The target is an aspartate/homoserine dehydrogenase NAD-binding domain-containing protein from bacteria.

Target sequence: MPNDLFRVAVVGAGETGTPLLRKLLAAPFVELLGVADLDAEAPGMRLASHRGVKTTTDFQELARLGEQLDVLIDVTGVPAVRESLRKAMQETGNHHTVIVHEMVVQLMLSLLNGELVRLKHDTQDY

Starting antibody Fv, numbered sequentially along each chain: VH: QVQLVQSGAEVKKPGSSVKVSCKASGGPSKVSADSWVRQAPGQGLEYLGEVWPQFGYENYNKKFKGRVTITADKSTSTAYMELSSLRSEDTAVYYCARGYLESFGGRKYFEYWGQGTMVTVSS VL: DVVMTQSPLSLPVTLGQPASISCRSSQSLDTGYGDYDLNWFQQRPGQSPRRLIYKGEGDSSGVPDRFSGSGSGTDFTLKISRVEAEDVGVYYCMQSYYDPYTFGQGTKLEIK

Computed backbone of the complex, before any changes:
């Protein structure tokens, strides 16, 4: 790939999502295209904004980024959000962007750590 | 403070349909789910499904798939539950309930309840 | 569907004494976040249900401190530290982790 970057967006920026956001912001191989939460003052929203990353209270704006987005991470725990994102990919004909459920993130981190790791706010570093 | 007011009691014949309304007043302009629960006389609670008007999303208990339709009208702040092909075992009090979502990961289930609507199905 | 089993189904209690209601699920309700998706509701005679407890914590909106929830995995408990006359009613647990959401059969609390 010409830029050797993963273009990522995250839906969910509360205490659960903030540790993931810190890792994404620190990774030189990640371009964080946007962060969404319903609460504009959520911890991860403020963190992203301080780093000059786009924030929005309308997560559908992230789905509308189209195929420039490689990975869209949903750490909301809200089935309605998950289904809305799936519908958006279908309706826009996007066959490129991968929607990642928070359980996948937790599984991968736990495997690397050798024991179950929670994404909740009490586990910030991996 | 949120108030949920439901439409009045109904008596229906088997094979017909009923549509119960649930009008919300008060409360914030935030993402919410309007859910429906029923209670047969002298029995417990049974979940029917829910609608998320802002997301255009609905989900139904598969026990009622094909018979229940849950909708919402954002302009009037009113949710509706329609149950078709009524049977005597559908006789119950039908409740609407609303839960708000202020941030992701913080959904409050069935935070506010309507007064209930008695639906009686008899020949 | 996940089956929620409450015990006891009828609970006569002396005023001022503690009460305890058990709820068991047919599958684990532990989330990936170190908590669990279990709710407790109270239905007073002739009234609509109201939520008491979510994930073991009381709802701050008018729920007395004497109500508390605990548990993990498949086993959950609602405790009332000192039963008052206003506590008469039916108590339901509900799991909100699996589709569809399912309720326990209810526990009728009465003052003896």
């Amino acid at each position: 790939m010409p830029n050797d970057l993963f273009r990522v967006a995250v839906v969910g920026a509360g205490e659960t999502g903030t540790p993931l956001l810190r890792k994404l912001l620190a990774a030189p191989f990640v371009e964080l295209l946007g962060v969404a939460d319903l609460d504009a003052e959520a911890p991860g929203m403020r963190l992203a904004s301080h780093r000059g990353v786009k924030t929005t209270t309308d997560f559908q704006e992230l789905a509308r980024l189209g195929e420039q987005l490689d990975v869209l991470i949903d750490v909301t725990g809200v089935p309605a959000v998950r289904e809305s994102l799936r519908k958006a990919m279908q309706e826009t004909g996007n066959h490129h962007t991968v929607i990642v459920h928070e359980m996948v993130v937790q599984l991968m981190l736990s495997l690397l750590n050798g024991e179950l790791v929670r994404l909740k706010h009490d586990t910030q570093d991996y | 403070q949120v108030q949920l007011v439901q439409s009045g009691a109904e008596v229906k014949k088997p094979g017909s349909s009923v549509k119960v309304s649930c009008k919300a007043s008060g409360g914030p302009s935030k993402v919410s789910a309007d859910s429906w629960v029923r209670q047969a006389p002298g029995q417990g609670l049974e979940y029917l499904g829910e609608v998320w008007p802002q997301f255009g999303y609905e989900n139904y208990n598969k026990k009622f798939k094909g018979r229940v339709t849950i909708t919402a009208d954002k302009s009037t702040s009113t949710a509706y539950m329609e149950l078709s092909s009524l049977r005597s075992e559908d006789t119950a009090v039908y409740y609407c309930a609303r839960g708000y979502l202020e941030s992701f990961g913080g959904r409050k289930y069935f935070e506010y309840w309507g007064q209930g609507t008695m639906v009686t199905v008899s020949s | 569907d996940v089956v929620m089993t409450q015990s006891p189904l009828s609970l006569p209690v002396t005023l001022g004494q503690p009460a305890s209601i058990s709820c068991r699920s047919s599958q684990s309700l532990d989330t990936g976040y170190g908590d669990y998706d279990l709710n407790w509701f109270q239905q007073r005679p002739g009234q609509s249900p109201r939520r008491l407890i979510y994930k073991g914590e009381g709802d701050s909106s008018g729920v007395p401190d004497r109500f508390s929830g605990s548990g993990s995995g498949t086993d959950f408990t609602l405790k009332i530290s000192r039963v008052e006359a206003e506590d008469v009613g039916v108590y339901y647990c509900m799991q909100s982790y699996y589709d569809p959401y399912t309720f326990g059969q209810g526990t009728k609390l009465e003052i003896k």

All structures and binding outcomes here are computed, and none is measured.

## Mutant 1

The first mutant is light-chain D30->L + Y33->F. The starting design has no reliable pose, so the old residues have no contacts to describe. The pair is likely a large improvement, and it becomes the reference.

Light-chain L30 rests on target L116. Light-chain F33 sits against target T16, V75, E102 and K120, with a backbone hydrogen bond to L119. Both replacements make the loop more hydrophobic, which probably suits this partly nonpolar patch, though neither can take the credit alone.

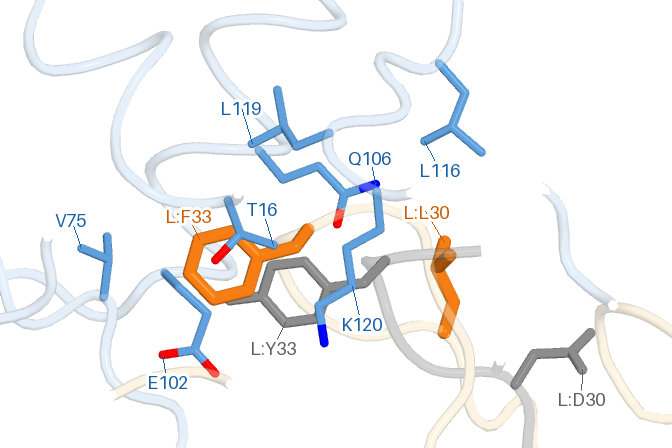
Light-chain D30->L + Y33->F near target T16, V75, L116 and L119, with old side chains gray, new ones orange and target residues blue. Throughout, dashed lines are the polar contacts of just the one model drawn; a bond that most other predictions lack is treated as absent in the text.

## Mutant 2

Next is heavy-chain F104->V + G105->A. F104 occupies a pocket lined by target V11, G12, D37, L38, F59, T76 and V81, and its backbone hydrogen-bonds to D37. The G105 backbone bonds to target T76 and K120. With these replacements, the binder is predicted to grip far more loosely than the reference.

No dependable pose emerges. Valine may underfill the pocket, and alanine may crowd the close backbone approach that glycine allows.

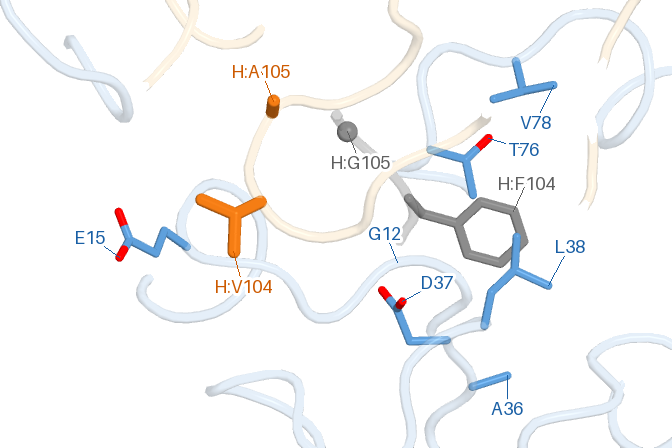
Heavy-chain F104->V + G105->A laid onto the reference pose, near target G12, D37, L38 and T76.

## Mutant 3

Heavy-chain Y57->M + F104->Y changes the pocket residue and a tyrosine lying against target P79, A80 and E83. Computed against the reference, the outcome is strongly negative for binding.

The binder cannot be placed with confidence. The added hydroxyl may be awkward to bury, while methionine gives up a flat ring against the target helix.

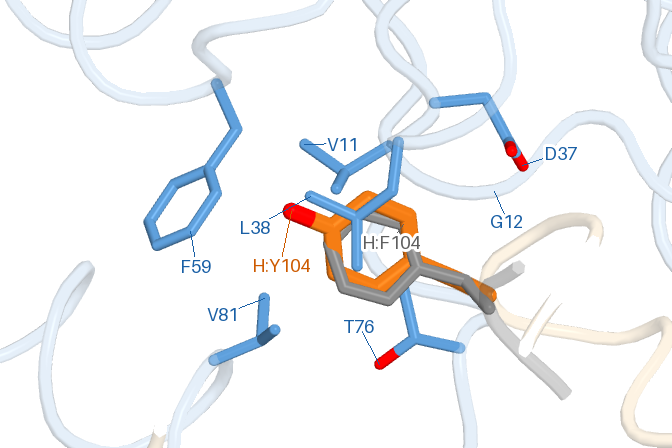
Heavy-chain F104->Y with target V11, L38, F59 and V81.

## Mutant 4

Heavy-chain Y57->N + S103->M replaces the same helix-facing tyrosine and a serine that grazes target D37, L38 and D39. If tested, it should come out far behind the reference.

The pose is unresolved. Losing the aromatic contact is one plausible cause, and extra bulk beside the pocket is another.

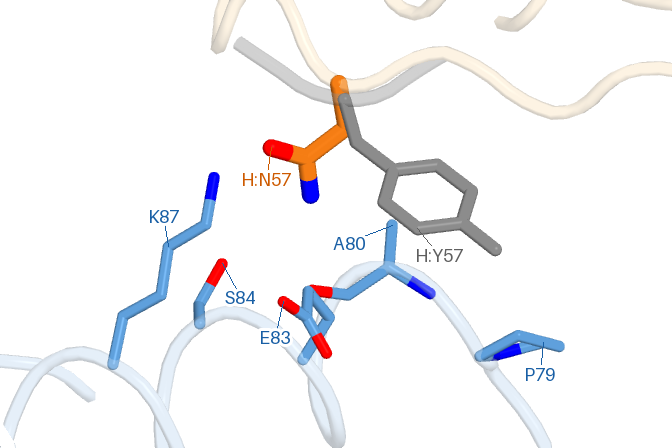
Heavy-chain Y57->N laid onto the reference pose, beside target P79, A80 and E83.

## Mutant 5

Heavy-chain F104->L + light-chain F33->K removes the pocket ring and the ring against target T16, V75, E102 and K120. This is likely a major setback.

No convincing pose remains. Leucine may fit the pocket less fully, and the new lysine could be repelled by target K120.

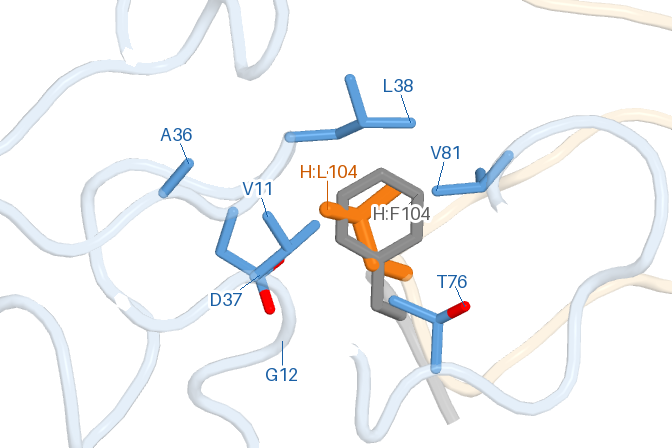
Heavy-chain F104->L with target V11, D37, L38 and T76.

## Mutant 6

Heavy-chain F104->H + light-chain Y54->R pairs the pocket position with a framework tyrosine that has no consistent target contact. The binder is expected to hold on more loosely than the reference.

The pose shifts. Heavy-chain H104 keeps the backbone bond to target D37, but now touches G14 and A42 and hydrogen-bonds to D39. The polar ring seems less suited to the hydrophobic lining. Light-chain R54 only brushes target D125 and Y126.

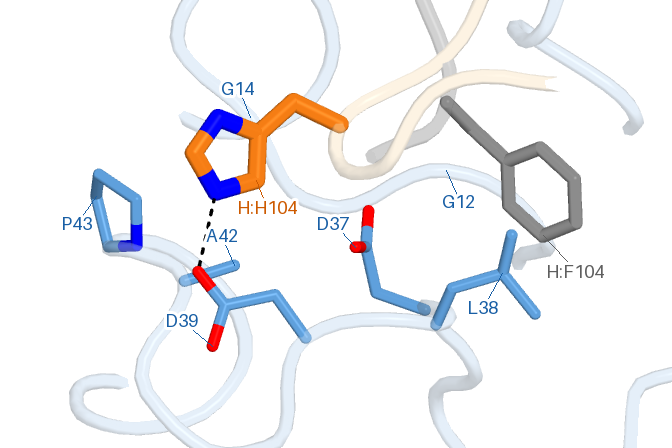
Heavy-chain F104->H with target G14, D37, D39 and A42.

## Mutant 7

In light-chain T31->N + G32->V, both old residues skim target M103 and Q106, and the glycine also grazes target E102 and L119. The computed outcome is positive for binding, and this mutant becomes the reference.

Light-chain V32 now presses against target E102, M103, Q106 and L119, taking over the L119 backbone bond from light-chain F33. Light-chain N31 makes a backbone hydrogen bond to target R118, and light-chain L30 moves from target L116 to R118. Heavy-chain G105 loses its bond to target K120. Valine plausibly fills space that glycine leaves empty, although its effect is not isolated.

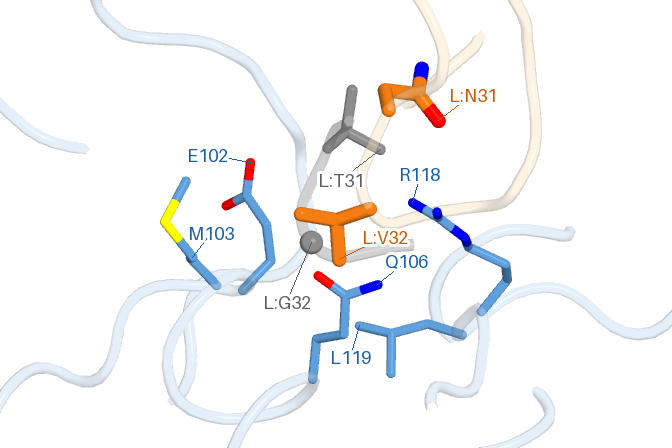
Light-chain T31->N + G32->V with target E102, M103, Q106, R118 and L119.

## Mutant 8

Heavy-chain F55->P + F104->M replaces the pocket ring and a phenylalanine covering target F59, A80 and V81. In a test, it should fall far behind the reference.

There is no trustworthy pose. Both rings touch the same hydrophobic region, so removing them may strip away an anchor, and proline could also distort its loop.

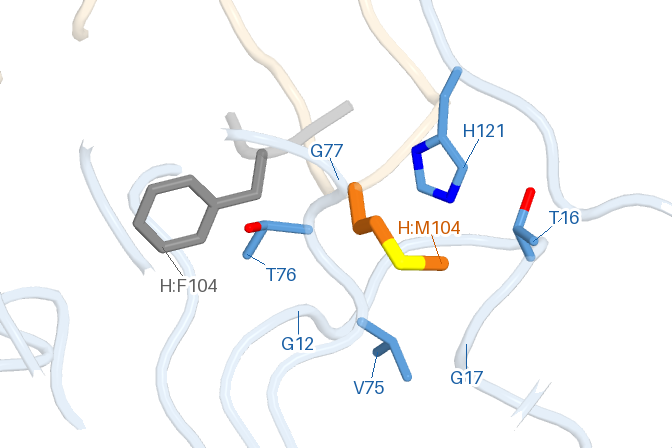
Heavy-chain F104->M with target G12, T16, V75 and T76.

## Mutant 9

Heavy-chain G105->N + light-chain N31->W changes residues that make backbone bonds to target T76 and R118, respectively. It is likely a large setback.

The binder shifts, with heavy-chain N105 bonding to the backbone of target G14 and light-chain W31 lying on target T76 and G77. The light-chain loop loses contacts with target R118 and L119. The original arrangement probably cannot accommodate one or both larger side chains.

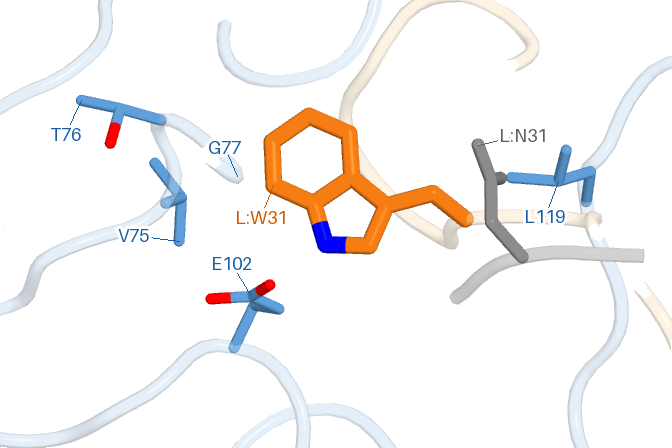
Light-chain N31->W with target V75, T76 and G77.

## Mutant 10

In heavy-chain S103->T + light-chain F33->D, the serine lightly touches target D37 to D39. The phenylalanine contacts target T16, V75, G77, E102 and L119 and shares a backbone bond with K120. The predicted grip is looser than that of the reference.

Heavy-chain T103 hydrogen-bonds to target D37, and light-chain D33 bonds to target T16 and touches K120. Most of the ring's packing disappears, along with contacts to target R118. The new polar bonds apparently do not repay those losses.

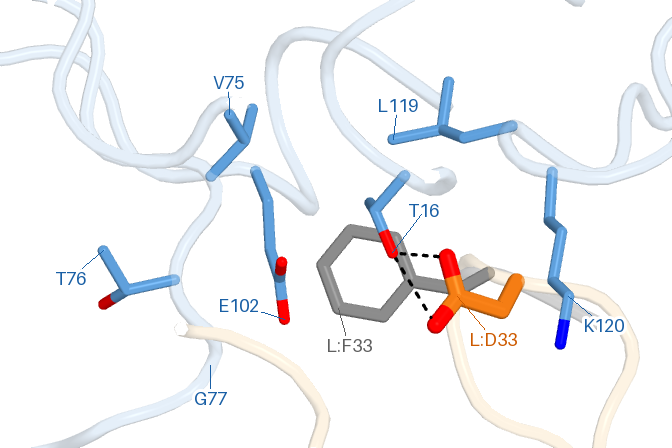
Light-chain F33->D with target T16, V75, E102 and K120.

## Mutant 11

Heavy-chain E102->D + light-chain N31->G shortens a glutamate that brushes target L38 and D39 and removes the asparagine bonded to target R118. Computed against the reference, the result is negative for binding.

Heavy-chain D102 keeps the same faint contacts. Light-chain G31 merely grazes target Q106, and light-chain V32 lets go of target L119, although light-chain I53 picks up target Y126. Glycine may leave the loop too flexible to hold its backbone bonds.

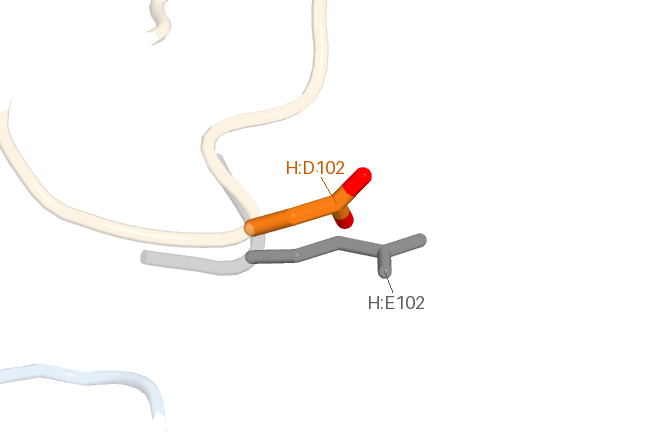
Heavy-chain E102->D, with no target residue near enough to draw.

## Mutant 12

Heavy-chain Y57->P + F104->I replaces the ring on target P79, A80 and E83 together with the pocket ring. If tested, it should finish far behind the reference.

No clear pose is found. Proline may bend the loop unfavorably, and branched isoleucine is probably a poor substitute for a flat ring.

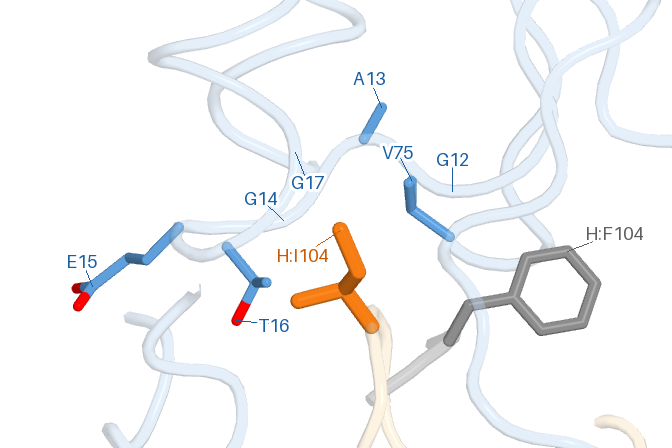
Heavy-chain F104->I with target G12, G14, T16 and V75.

## Mutant 13

Heavy-chain E102->Y + S103->H puts rings at positions that only skim the target's D37 to D39 loop. This is likely a setback.

Neither ring finds a lasting contact. Heavy-chain F104 loses its backbone bond to target D37, while heavy-chain G56 gains one to target K87. Bulky neighbors may disturb how the pocket residue sits.

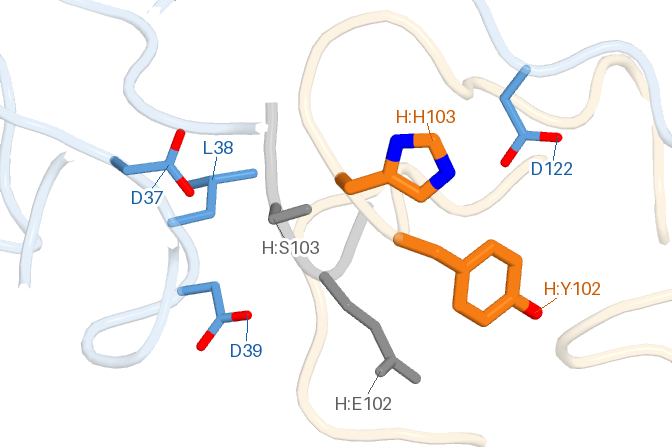
Heavy-chain E102->Y + S103->H with target D37, L38, D39 and D122.

## Mutant 14

Heavy-chain F104->L + light-chain V32->I changes the pocket residue and the valine against target E102, M103, Q106 and L119. The binder is predicted to grip much more loosely than the reference.

Both backbone bonds survive, but the leucine misses target V11 and V81, and the isoleucine no longer packs against target L119. Poorer fit at both sites may contribute, though these modest changes do not fully explain so large a drop.

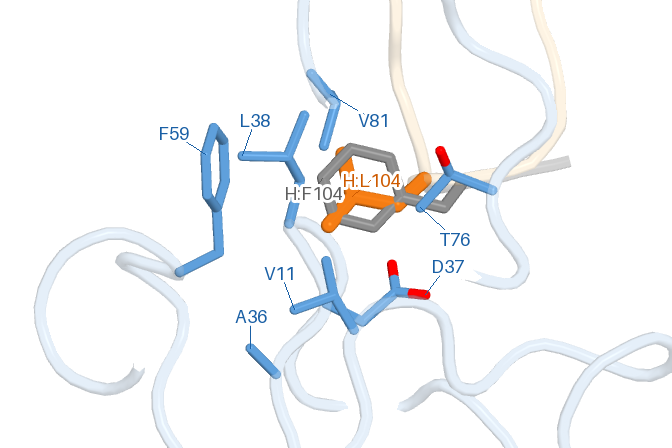
Heavy-chain F104->L with target V11, L38, F59 and V81.

## Mutant 15

Heavy-chain W52->T + F104->L replaces the pocket ring and a tryptophan resting on target V78 and A80. The computed outcome is negative for binding relative to the reference.

The threonine hardly reaches target A80. The leucine keeps its backbone bond but packs only against target D37, L38 and T76, again suggesting an underfilled pocket. The drop is smaller than in mutants 5 and 14, so the accompanying replacement appears to matter too.

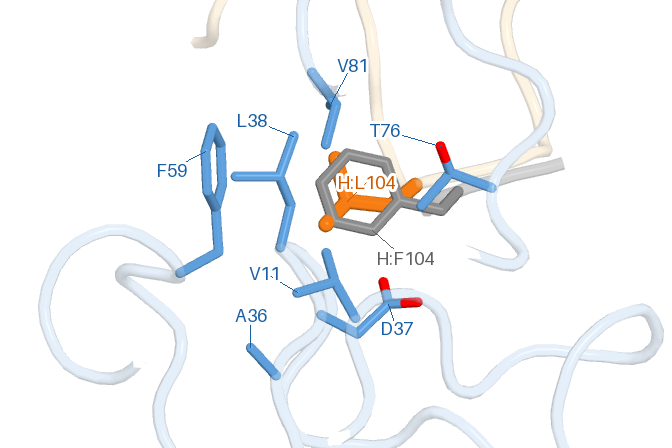
Heavy-chain F104->L with target D37, L38, F59 and T76.

## What the predictions favor

The best design is mutant 7, carrying light-chain D30->L + T31->N + G32->V + Y33->F. It is predicted to bind far better than the start, with moderate confidence in the modelled interface.

Final sequence: VH: QVQLVQSGAEVKKPGSSVKVSCKASGGPSKVSADSWVRQAPGQGLEYLGEVWPQFGYENYNKKFKGRVTITADKSTSTAYMELSSLRSEDTAVYYCARGYLESFGGRKYFEYWGQGTMVTVSS VL: DVVMTQSPLSLPVTLGQPASISCRSSQSLLNVFGDYDLNWFQQRPGQSPRRLIYKGEGDSSGVPDRFSGSGSGTDFTLKISRVEAEDVGVYYCMQSYYDPYTFGQGTKLEIK

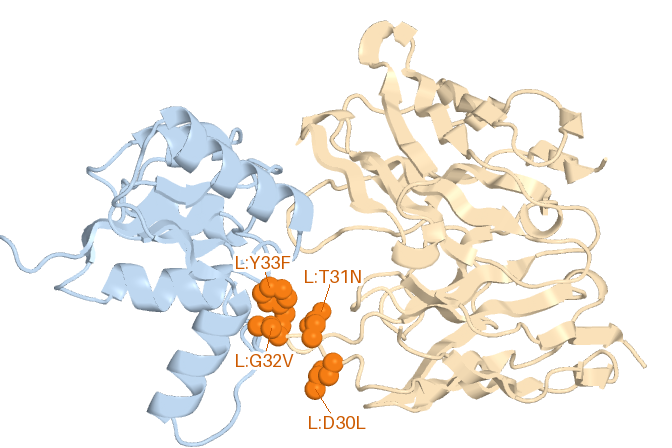
The whole final complex, with the target pale blue, the binder pale orange and side chains that differ from the start as orange spheres.

On the heavy-chain side, the predictions favor F104 in the pocket around target V11, L38, F59 and V81, followed by G105 for a close backbone approach to target T76. Aromatic heavy-chain W52, F55 and Y57 cover the adjoining target surface from V78 to E83.

On the light-chain side, they favor hydrophobic L30, compact V32 and aromatic F33, with N31, V32 and F33 making backbone hydrogen bonds along target R118 to K120. Light-chain D35 adds a salt bridge to target K120.

The predictions argue against removing the heavy-chain rings, adding bulk beside heavy-chain F104, charging light-chain position 33, or putting glycine or tryptophan at light-chain position 31. Every replacement comes paired with another, so each single-position preference remains an inference.